Substitutions in a minibinder against a Bacillales GCN5-related N-acetyltransferase

The binder covers a largely polar surface of a GCN5-related N-acetyltransferase from Bacillales, where charged loops lie beside short helices and an exposed tryptophan. The binder is a helical protein of 81 residues. All structures and binding changes described here are computed, not measured.

Target sequence: MLRLIKTSVEQKEQILAFLEEWYERDERIVPTSVDRETTDFEAYVNTLRQKELRENIEEGWVPSTTYWLTDGEELLGAANIRHELNESLLKIGGHVGYGVKPSARGRGLATIQLQLALEKVKELGIERALITCNRTNVASRQVILNNGGVADTPYTEEDGTIVERFWIDLKG

Starting binder: GPKLADLSPDSPEFQALLDQFLAEYEEAKAKLKHPDQDHIESAFYQTLREFIERLEPRFETKEERDKFKLKLTEEGFKELR

Here is the predicted structure of the unmutated complex.
């Protein structure tokens, strides 16, 4: 059974194995919120949990909650859910940053992970979720469309990169 | 000379390594397209991992590496404030 769980000390070996897969392949970890030092693992957990609270968040940034996709045996992906959008997130990033570890890709897990993450977004009282992807990222675009994304005006970065922006209605 | 893990933060060798690490971090940070808090922190930790990997021959044990890594992290944050 696939589900989202929050970060806890009991997951140390699973989280280390998850992160190591990305490092071994020299890939940048997505979501970037989980790419942190793990030598003091209690601090790793505490930092991620503290980001859930506005009082711990630097001015201009937003609180967020990190979840892990699990099948009960291992961690297959991670999702970072922003509790609100600032000006930057309205253009790039949106409400959910998410990724599936390299060895678990190609199994439809990203679609399921986003579906589960959107339930968490709805629990925060958010009525429409913004999800973004680079236009060239065909797989991510399909994941968003499979979850009911409706295109809005894209954002063009200074280097010409086009960021597709999609809204997903959570009210109904 | 002394083990990296035993260097005082005040020592010239530690300070030289700290300066080199922070310069690499600032370069990585400057290349970020989306410098939000998570990306800035990720750049710090990615730079730290790569820096420590290059120093692996200087450590005899995992404990020595971890001790130095934590010290470098702590002093790095102090300098960035």
């Amino acid at each position: 059974m696939l589900r989202l769980i929050k970060t806890s000390v009991e997951q140390k070996e699973q989280i280390l194995a998850f992160l190591e897969e990305w490092y071994e392949r020299d890939e940048r970890i997505v979501p970037t919120s989980v790419d942190r030092e793990t030598t003091d693992f209690e601090a790793y957990v505490n930092t991620l949990r503290q980001k859930e609270l506005r009082e711990n968040i630097e001015e201009g940034w937003v609180p967020s909650t990190t979840y892990w996709l699990t099948d009960g045996e291992e961690l297959l992906g991670a999702a970072n859910i922003r509790h609100e959008l600032n000006e930057s997130l309205l253009k790039i990033g949106g409400h959910v940053g998410y990724g599936v570890k390299p060895s678990a890709r190609g199994r439809g897990l990203a679609t399921i992970q986003l579906q589960l993450a959107l339930e968490k977004v709805k629990e925060l009282g958010i009525e429409r979720a913004l999800i973004t992807c680079n236009r060239t990222n065909v797989a991510s675009r399909q994941v968003i469309l499979n979850n009911g994304g409706v295109a809005d005006t894209p954002y063009t970065e200074e280097d010409g990169t086009i960021v597709e922006r999609f809204w997903i209605d959570l009210k109904g | 000379g002394p083990k990296l893990a035993d260097l005082s933060p005040d020592s010239p060798e530690f300070q030289a390594l700290l300066d080199q690490f922070l310069a690499e971090y600032e370069e990585a940070k400057a290349k970020l397209k989306h410098p939000d808090q998570d990306h800035i922190e990720s750049a710090f930790y990615q730079t730290l991992r790569e820096f420590i990997e290059r120093l692996e021959p200087r450590f005899e044990t995992k404990e020595e590496r971890d001790k130095f890594k934590l010290k470098l992290t702590e002093e790095g944050f102090k300098e960035l404030r």

Binder helix 2 supplies most of the starting interface, flanked by the preceding loop and helix 3. Each mutant is made from and compared with the reference, the best design up to that point. Substitutions always refer to the binder.

For E41W, the predicted effect on binding is unfavorable. In helix 2, binder E41 forms salt bridges with target R36 and K51, whereas tryptophan only rests against target R36. Losing the negative charge probably outweighs the new salt bridges made by binder D36 and D38.

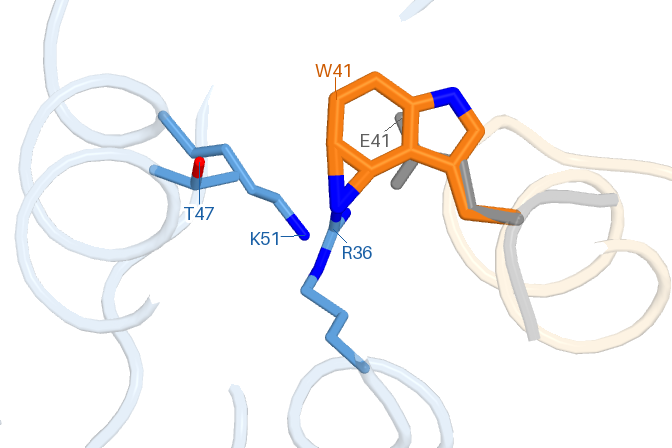
E41W beside target R36, T47 and K51, with the old side chain gray, the new one orange and target residues blue. Dashes in these pictures mark polar contacts in a single prediction; some don't hold up in repeat predictions, and the text doesn't count them.

The D36L/E41N/D66Y mutant is modelled as a far worse binder than the reference. It alters residues that meet target W61, R36, K51 and T39, and cannot be placed reliably on the target. Three carboxylates disappear together, so their separate costs are unknown.

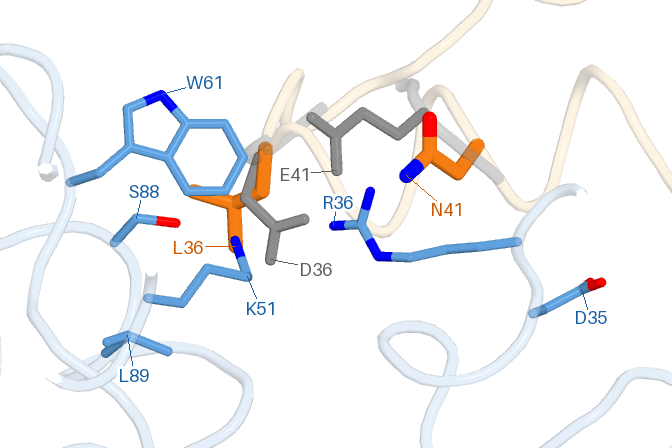
E41N and D36L with target D35, R36, K51, W61, S88 and L89.

Swapping in T73I is expected to strengthen binding. Binder T73, in helix 3, has no lasting target contact, but isoleucine lies against target E37, plausibly covering the nonpolar stem of that glutamate. This mutant becomes the reference.

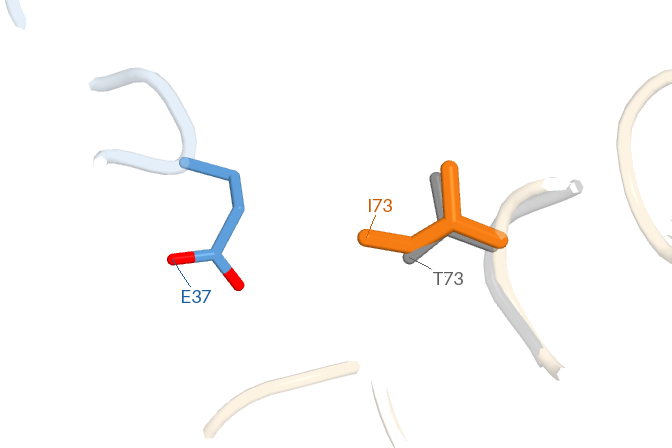
T73I with target E37.

The Y45F mutant is predicted to bind about as strongly as the reference. Either ring reaches from helix 2 to target R36 and E37, suggesting that the hydroxyl adds little. The reference is unchanged.

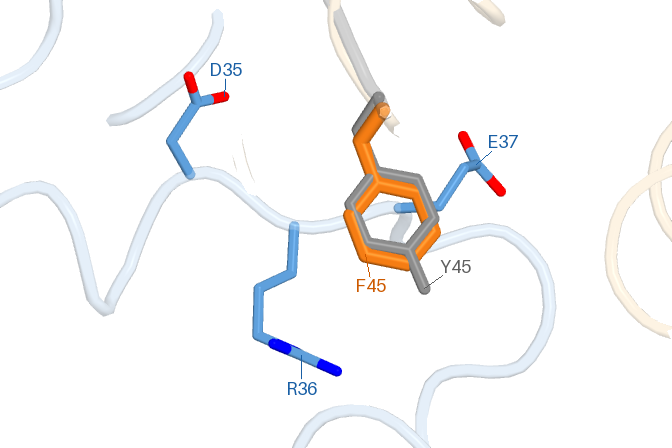
Y45F with target D35, R36 and E37.

In the model, L70P appears to compromise binding. Binder L70 sits against target T39, which proline only grazes, and binder D38 loses its packing with target T32. Proline has less reach and lacks a backbone hydrogen-bond donor, so it may also distort helix 3.

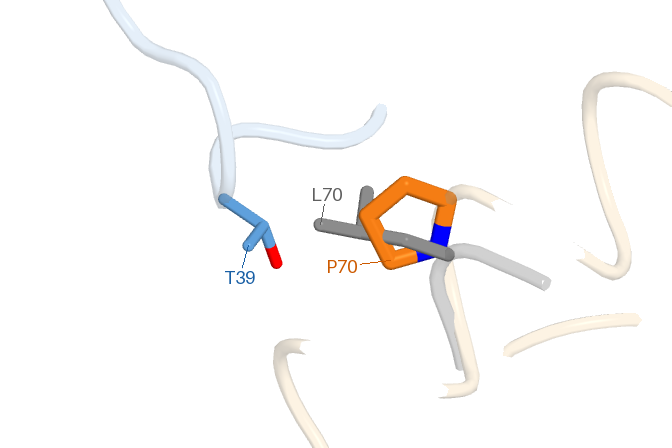
L70P with target T39.

Computed binding of D36I/Y45F is stronger than that of the reference. Binder loop position 36 trades contact with target W61 for the aliphatic target residues L89 and I92, while binder F45 keeps the contacts of tyrosine. Nearby polar contacts rearrange, with binder D38 gaining a hydrogen bond to target N80 and losing its salt bridge to target K51. Since Y45F alone is neutral, D36I probably supplies the gain through hydrophobic packing. The earlier leucine at this position came with two other substitutions and is not a clean comparison. Both D36I and Y45F are carried forward.

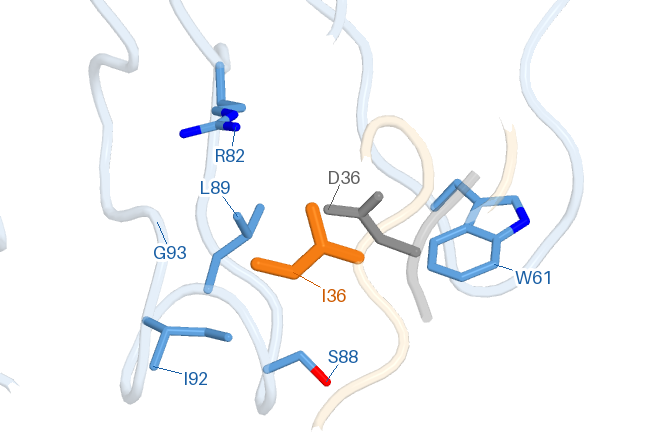
D36I with target W61, R82, S88, L89, I92 and G93.

For K33S/D38L, the prediction is strongly unfavorable. In the reference, binder K33 pairs with target D159, and binder D38 pairs with target R82 and hydrogen-bonds to target N80. Neither replacement can form a salt bridge, which may explain why no dependable binding mode emerges.

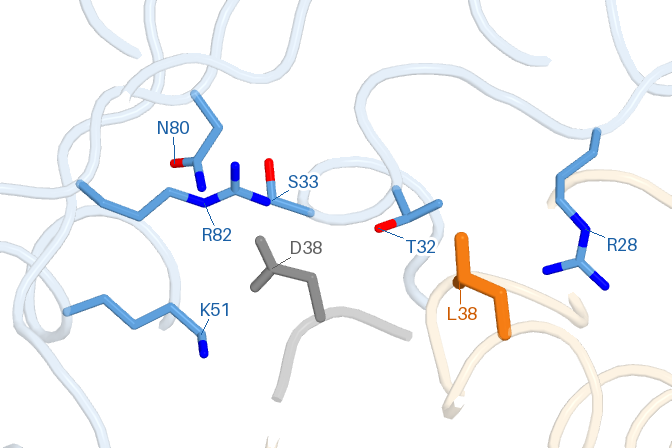
D38L, overlaid on the earlier pose, with target R28, T32, S33, K51, N80 and R82.

The Q37Y/E41K mutant is predicted to be a far worse binder than the reference. Binder Q37 normally rests on target W61, but the mutant's placement is uncertain. Lysine at binder position 41 would face the positive target R36 and K51, making repulsion a likely cause, although the tyrosine may contribute.

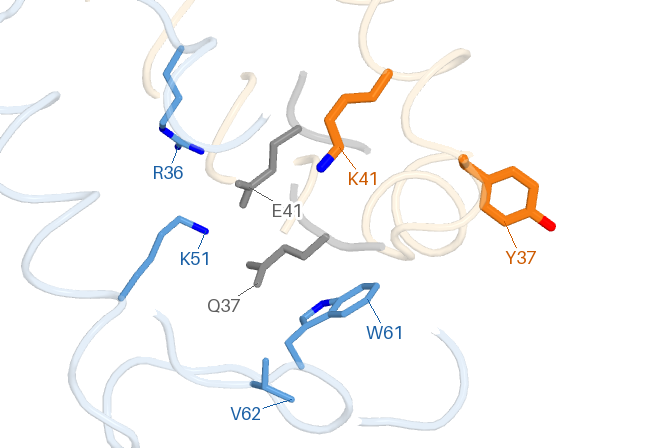
Q37Y and E41K, overlaid on the earlier pose, with target R36, K51, W61 and V62.

Introducing I36R is expected to leave the binder much weaker. The binder shifts, and its arginine lies against target Y23, D35, R36 and E37, away from target L89 and I92. Binder K33, H34 and D38 also lose contacts. A long, charged side chain seems poorly suited to the aliphatic patch.

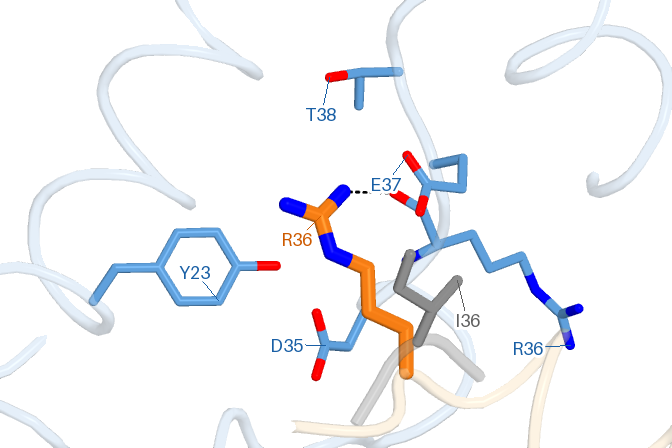
I36R with target Y23, D35, R36, E37 and T38, the old binder overlaid on the new pose.

The H34Y/Q37F mutant binds far less strongly than the reference in the model. Like histidine, binder Y34 contacts target K91 and I92 and hydrogen-bonds to target Y155, and binder F37 stays on target W61. Binder S42 loses its packing with target D35, but the contacts do not explain so large a decline.

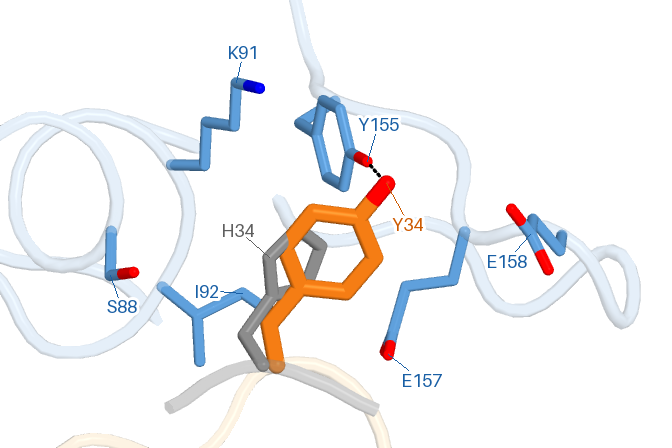
H34Y with target S88, K91, I92, Y155, E157 and E158.

By prediction, K31G/P35E/E74K appears to boost binding. Binder positions 31 and 74, in helices 1 and 3, have no persistent target contact before or after, and loop position 35 remains marginal. Binder H34 gains a hydrogen bond to target E157 and binder I36 reaches target S88, while some packing with target D159 and K91 is lost. The loop may settle differently, but no single substitution can be credited. All three enter the reference.

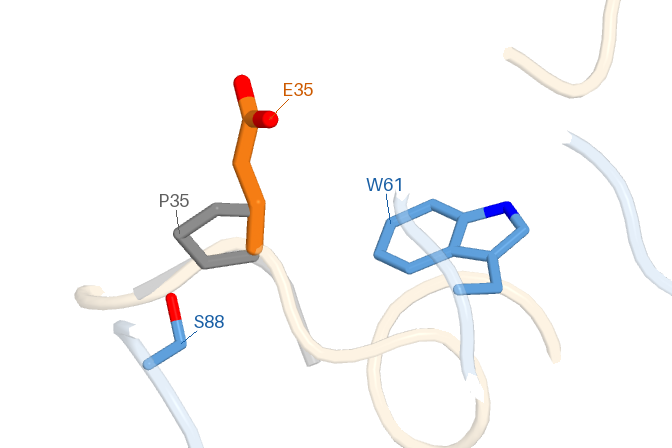
P35E with target W61 and S88.

Modelled binding of R49E/R81L is far weaker than that of the reference. Binder R49, in helix 2, lies against target Y23. The terminal binder R81 pairs with target E58, rests on target W61 and hydrogen-bonds to the backbone of target E59. The mutant yields no reliable complex, possibly because both sites lose positive charge near acidic target loops.

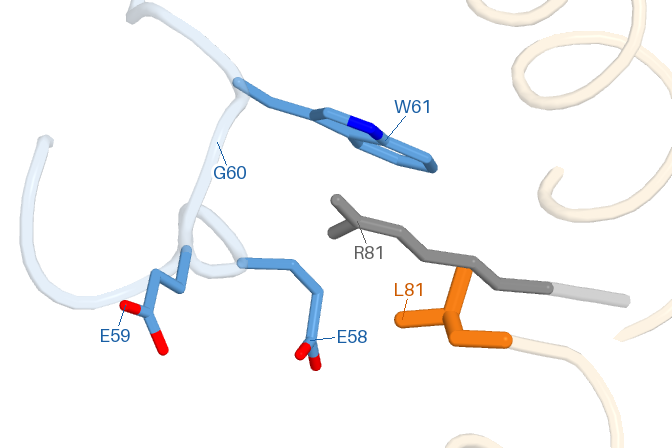
R81L with target E58, E59, G60 and W61.

For E35Y/D66K/R81Q, the computed verdict is strongly unfavorable. Binder Y35 only brushes the target and binder K66 still meets target T39, but glutamine loses every contact of the terminal arginine. That is the clearest local loss, though binder H34 and I36 also give up packing with target Y155 and S88, respectively.

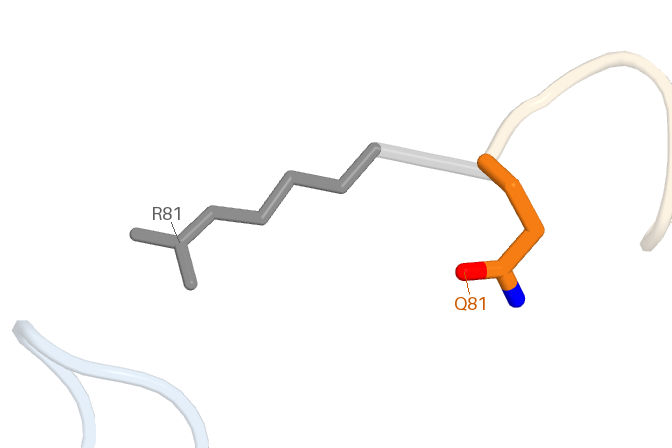
R81Q, with the old binder overlaid on the new pose and no target residue near enough to draw.

The Q37M mutant is modelled as a worse binder than the reference. Both side chains reach from helix 2 to target W61. Target S88 gains a hydrogen bond with the backbone of binder E35 and loses contact with binder I36. These small changes leave the decline unexplained.

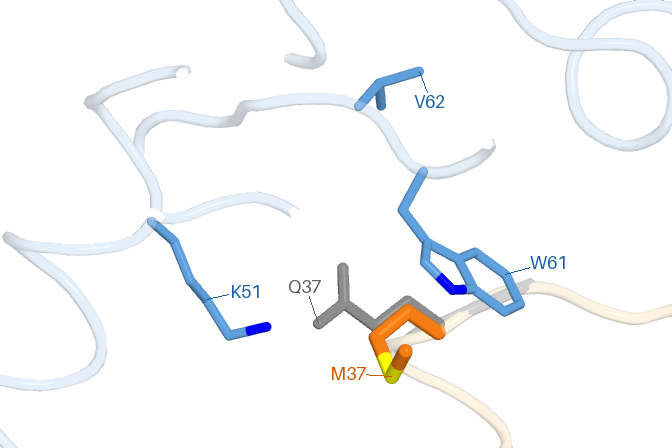
Q37M with target K51, W61 and V62.

Swapping in P2V/E35Q/R81Q is expected to weaken binding. Binder position 2 stays off the interface, binder Q35 skims target W61, and the terminal arginine's contacts again vanish. Every mutant lacking binder R81 fares worse, which suggests that it matters, although it is never replaced alone.

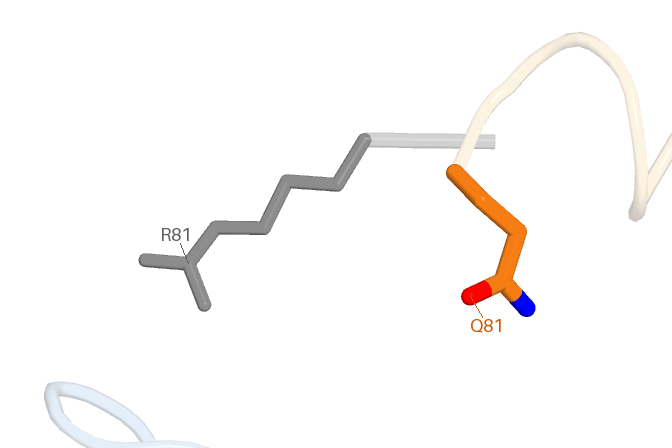
R81Q in this mutant, with the old binder overlaid on the new pose and no target residue within drawing range.

The E26F/L48F mutant is predicted to bind more strongly than the reference. In helix 2, binder L48 hardly reaches target E37, whereas the larger phenylalanine lies against it. Binder D38, F45 and L80 gain contacts with target T32, D35 and W61, respectively, while binder H39 and K69 lose some packing. L48F offers the more direct explanation, since binder position 26 in helix 1 stays off the target, but neither is tested alone. Both are kept.

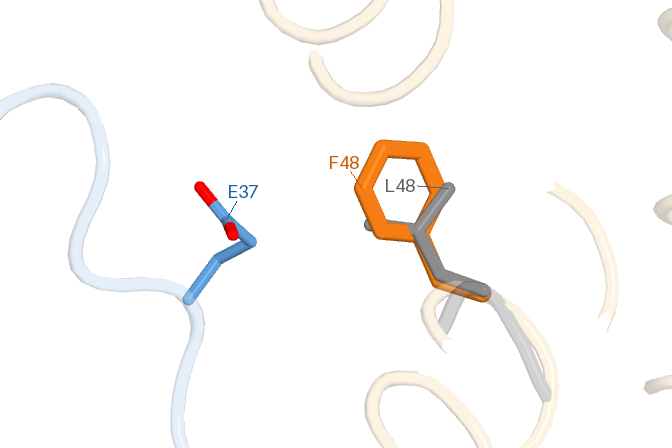
L48F with target E37.

In the model, R49M appears to compromise binding severely. Binder R49 rests on and hydrogen-bonds to target Y23 and forms a salt bridge with target D35. With methionine, the binder finds no well-defined position, which suggests that a long side chain is insufficient without arginine's charged, hydrogen-bonding tip.

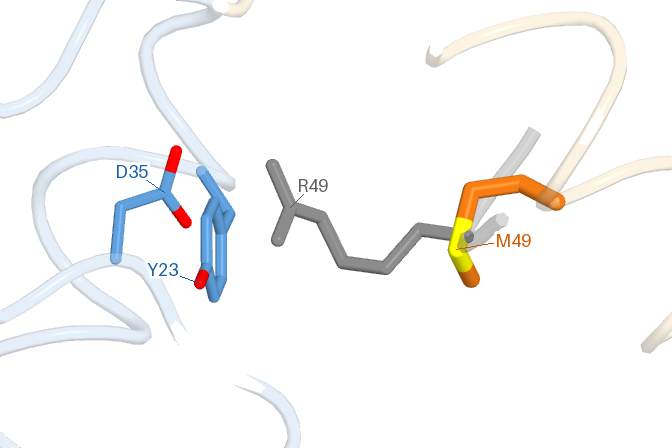
R49M, overlaid on the earlier pose, with target Y23 and D35.

Predicted binding of E35N/S42I/D66H is far weaker than that of the reference. In helix 2, binder S42 hydrogen-bonds to target D35, whereas isoleucine puts a nonpolar group against that acidic residue, a plausible penalty. Binder N35 stays marginal, binder H66 retains target T39, and binder K33, H34 and I36 lose some packing. The individual effects are unresolved.

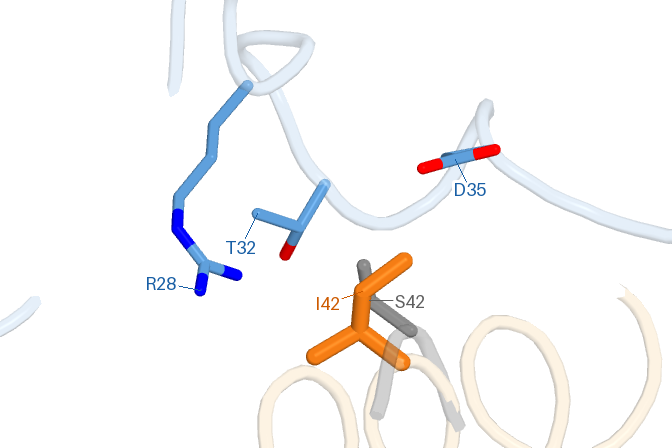
S42I with target R28, T32 and D35.

The best design carries E26F/K31G/P35E/D36I/Y45F/L48F/T73I/E74K. It is predicted to bind far better than the starting binder, through a confidently modelled interface.

Final binder: GPKLADLSPDSPEFQALLDQFLAEYFEAKAGLKHEIQDHIESAFFQTFREFIERLEPRFETKEERDKFKLKLIKEGFKELR

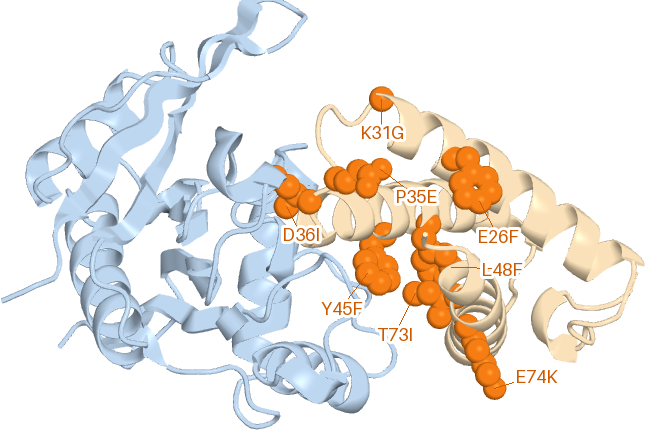
The final complex, with the target pale blue, the binder pale orange and side chains that differ from the start as orange spheres.

The predictions favor a binder that matches this target's charges and adds nonpolar packing around them. Single substitutions support an acidic binder residue 41 facing target R36 and K51, and arginine at binder position 49 facing target Y23 and D35. Combined substitutions suggest also keeping binder K33 for target D159, binder D38 for target R82, the small polar binder S42 for target D35, and binder R81 for target E58.

For packing, the model favors binder I36 against target L89 and I92, and binder I73, probably with F48, against target E37. Either tyrosine or phenylalanine serves at binder position 45, while binder H34 and Q37 are best retained. The predictions argue against removing or reversing the paired charges, placing arginine at binder position 36, or putting proline at binder position 70 in helix 3.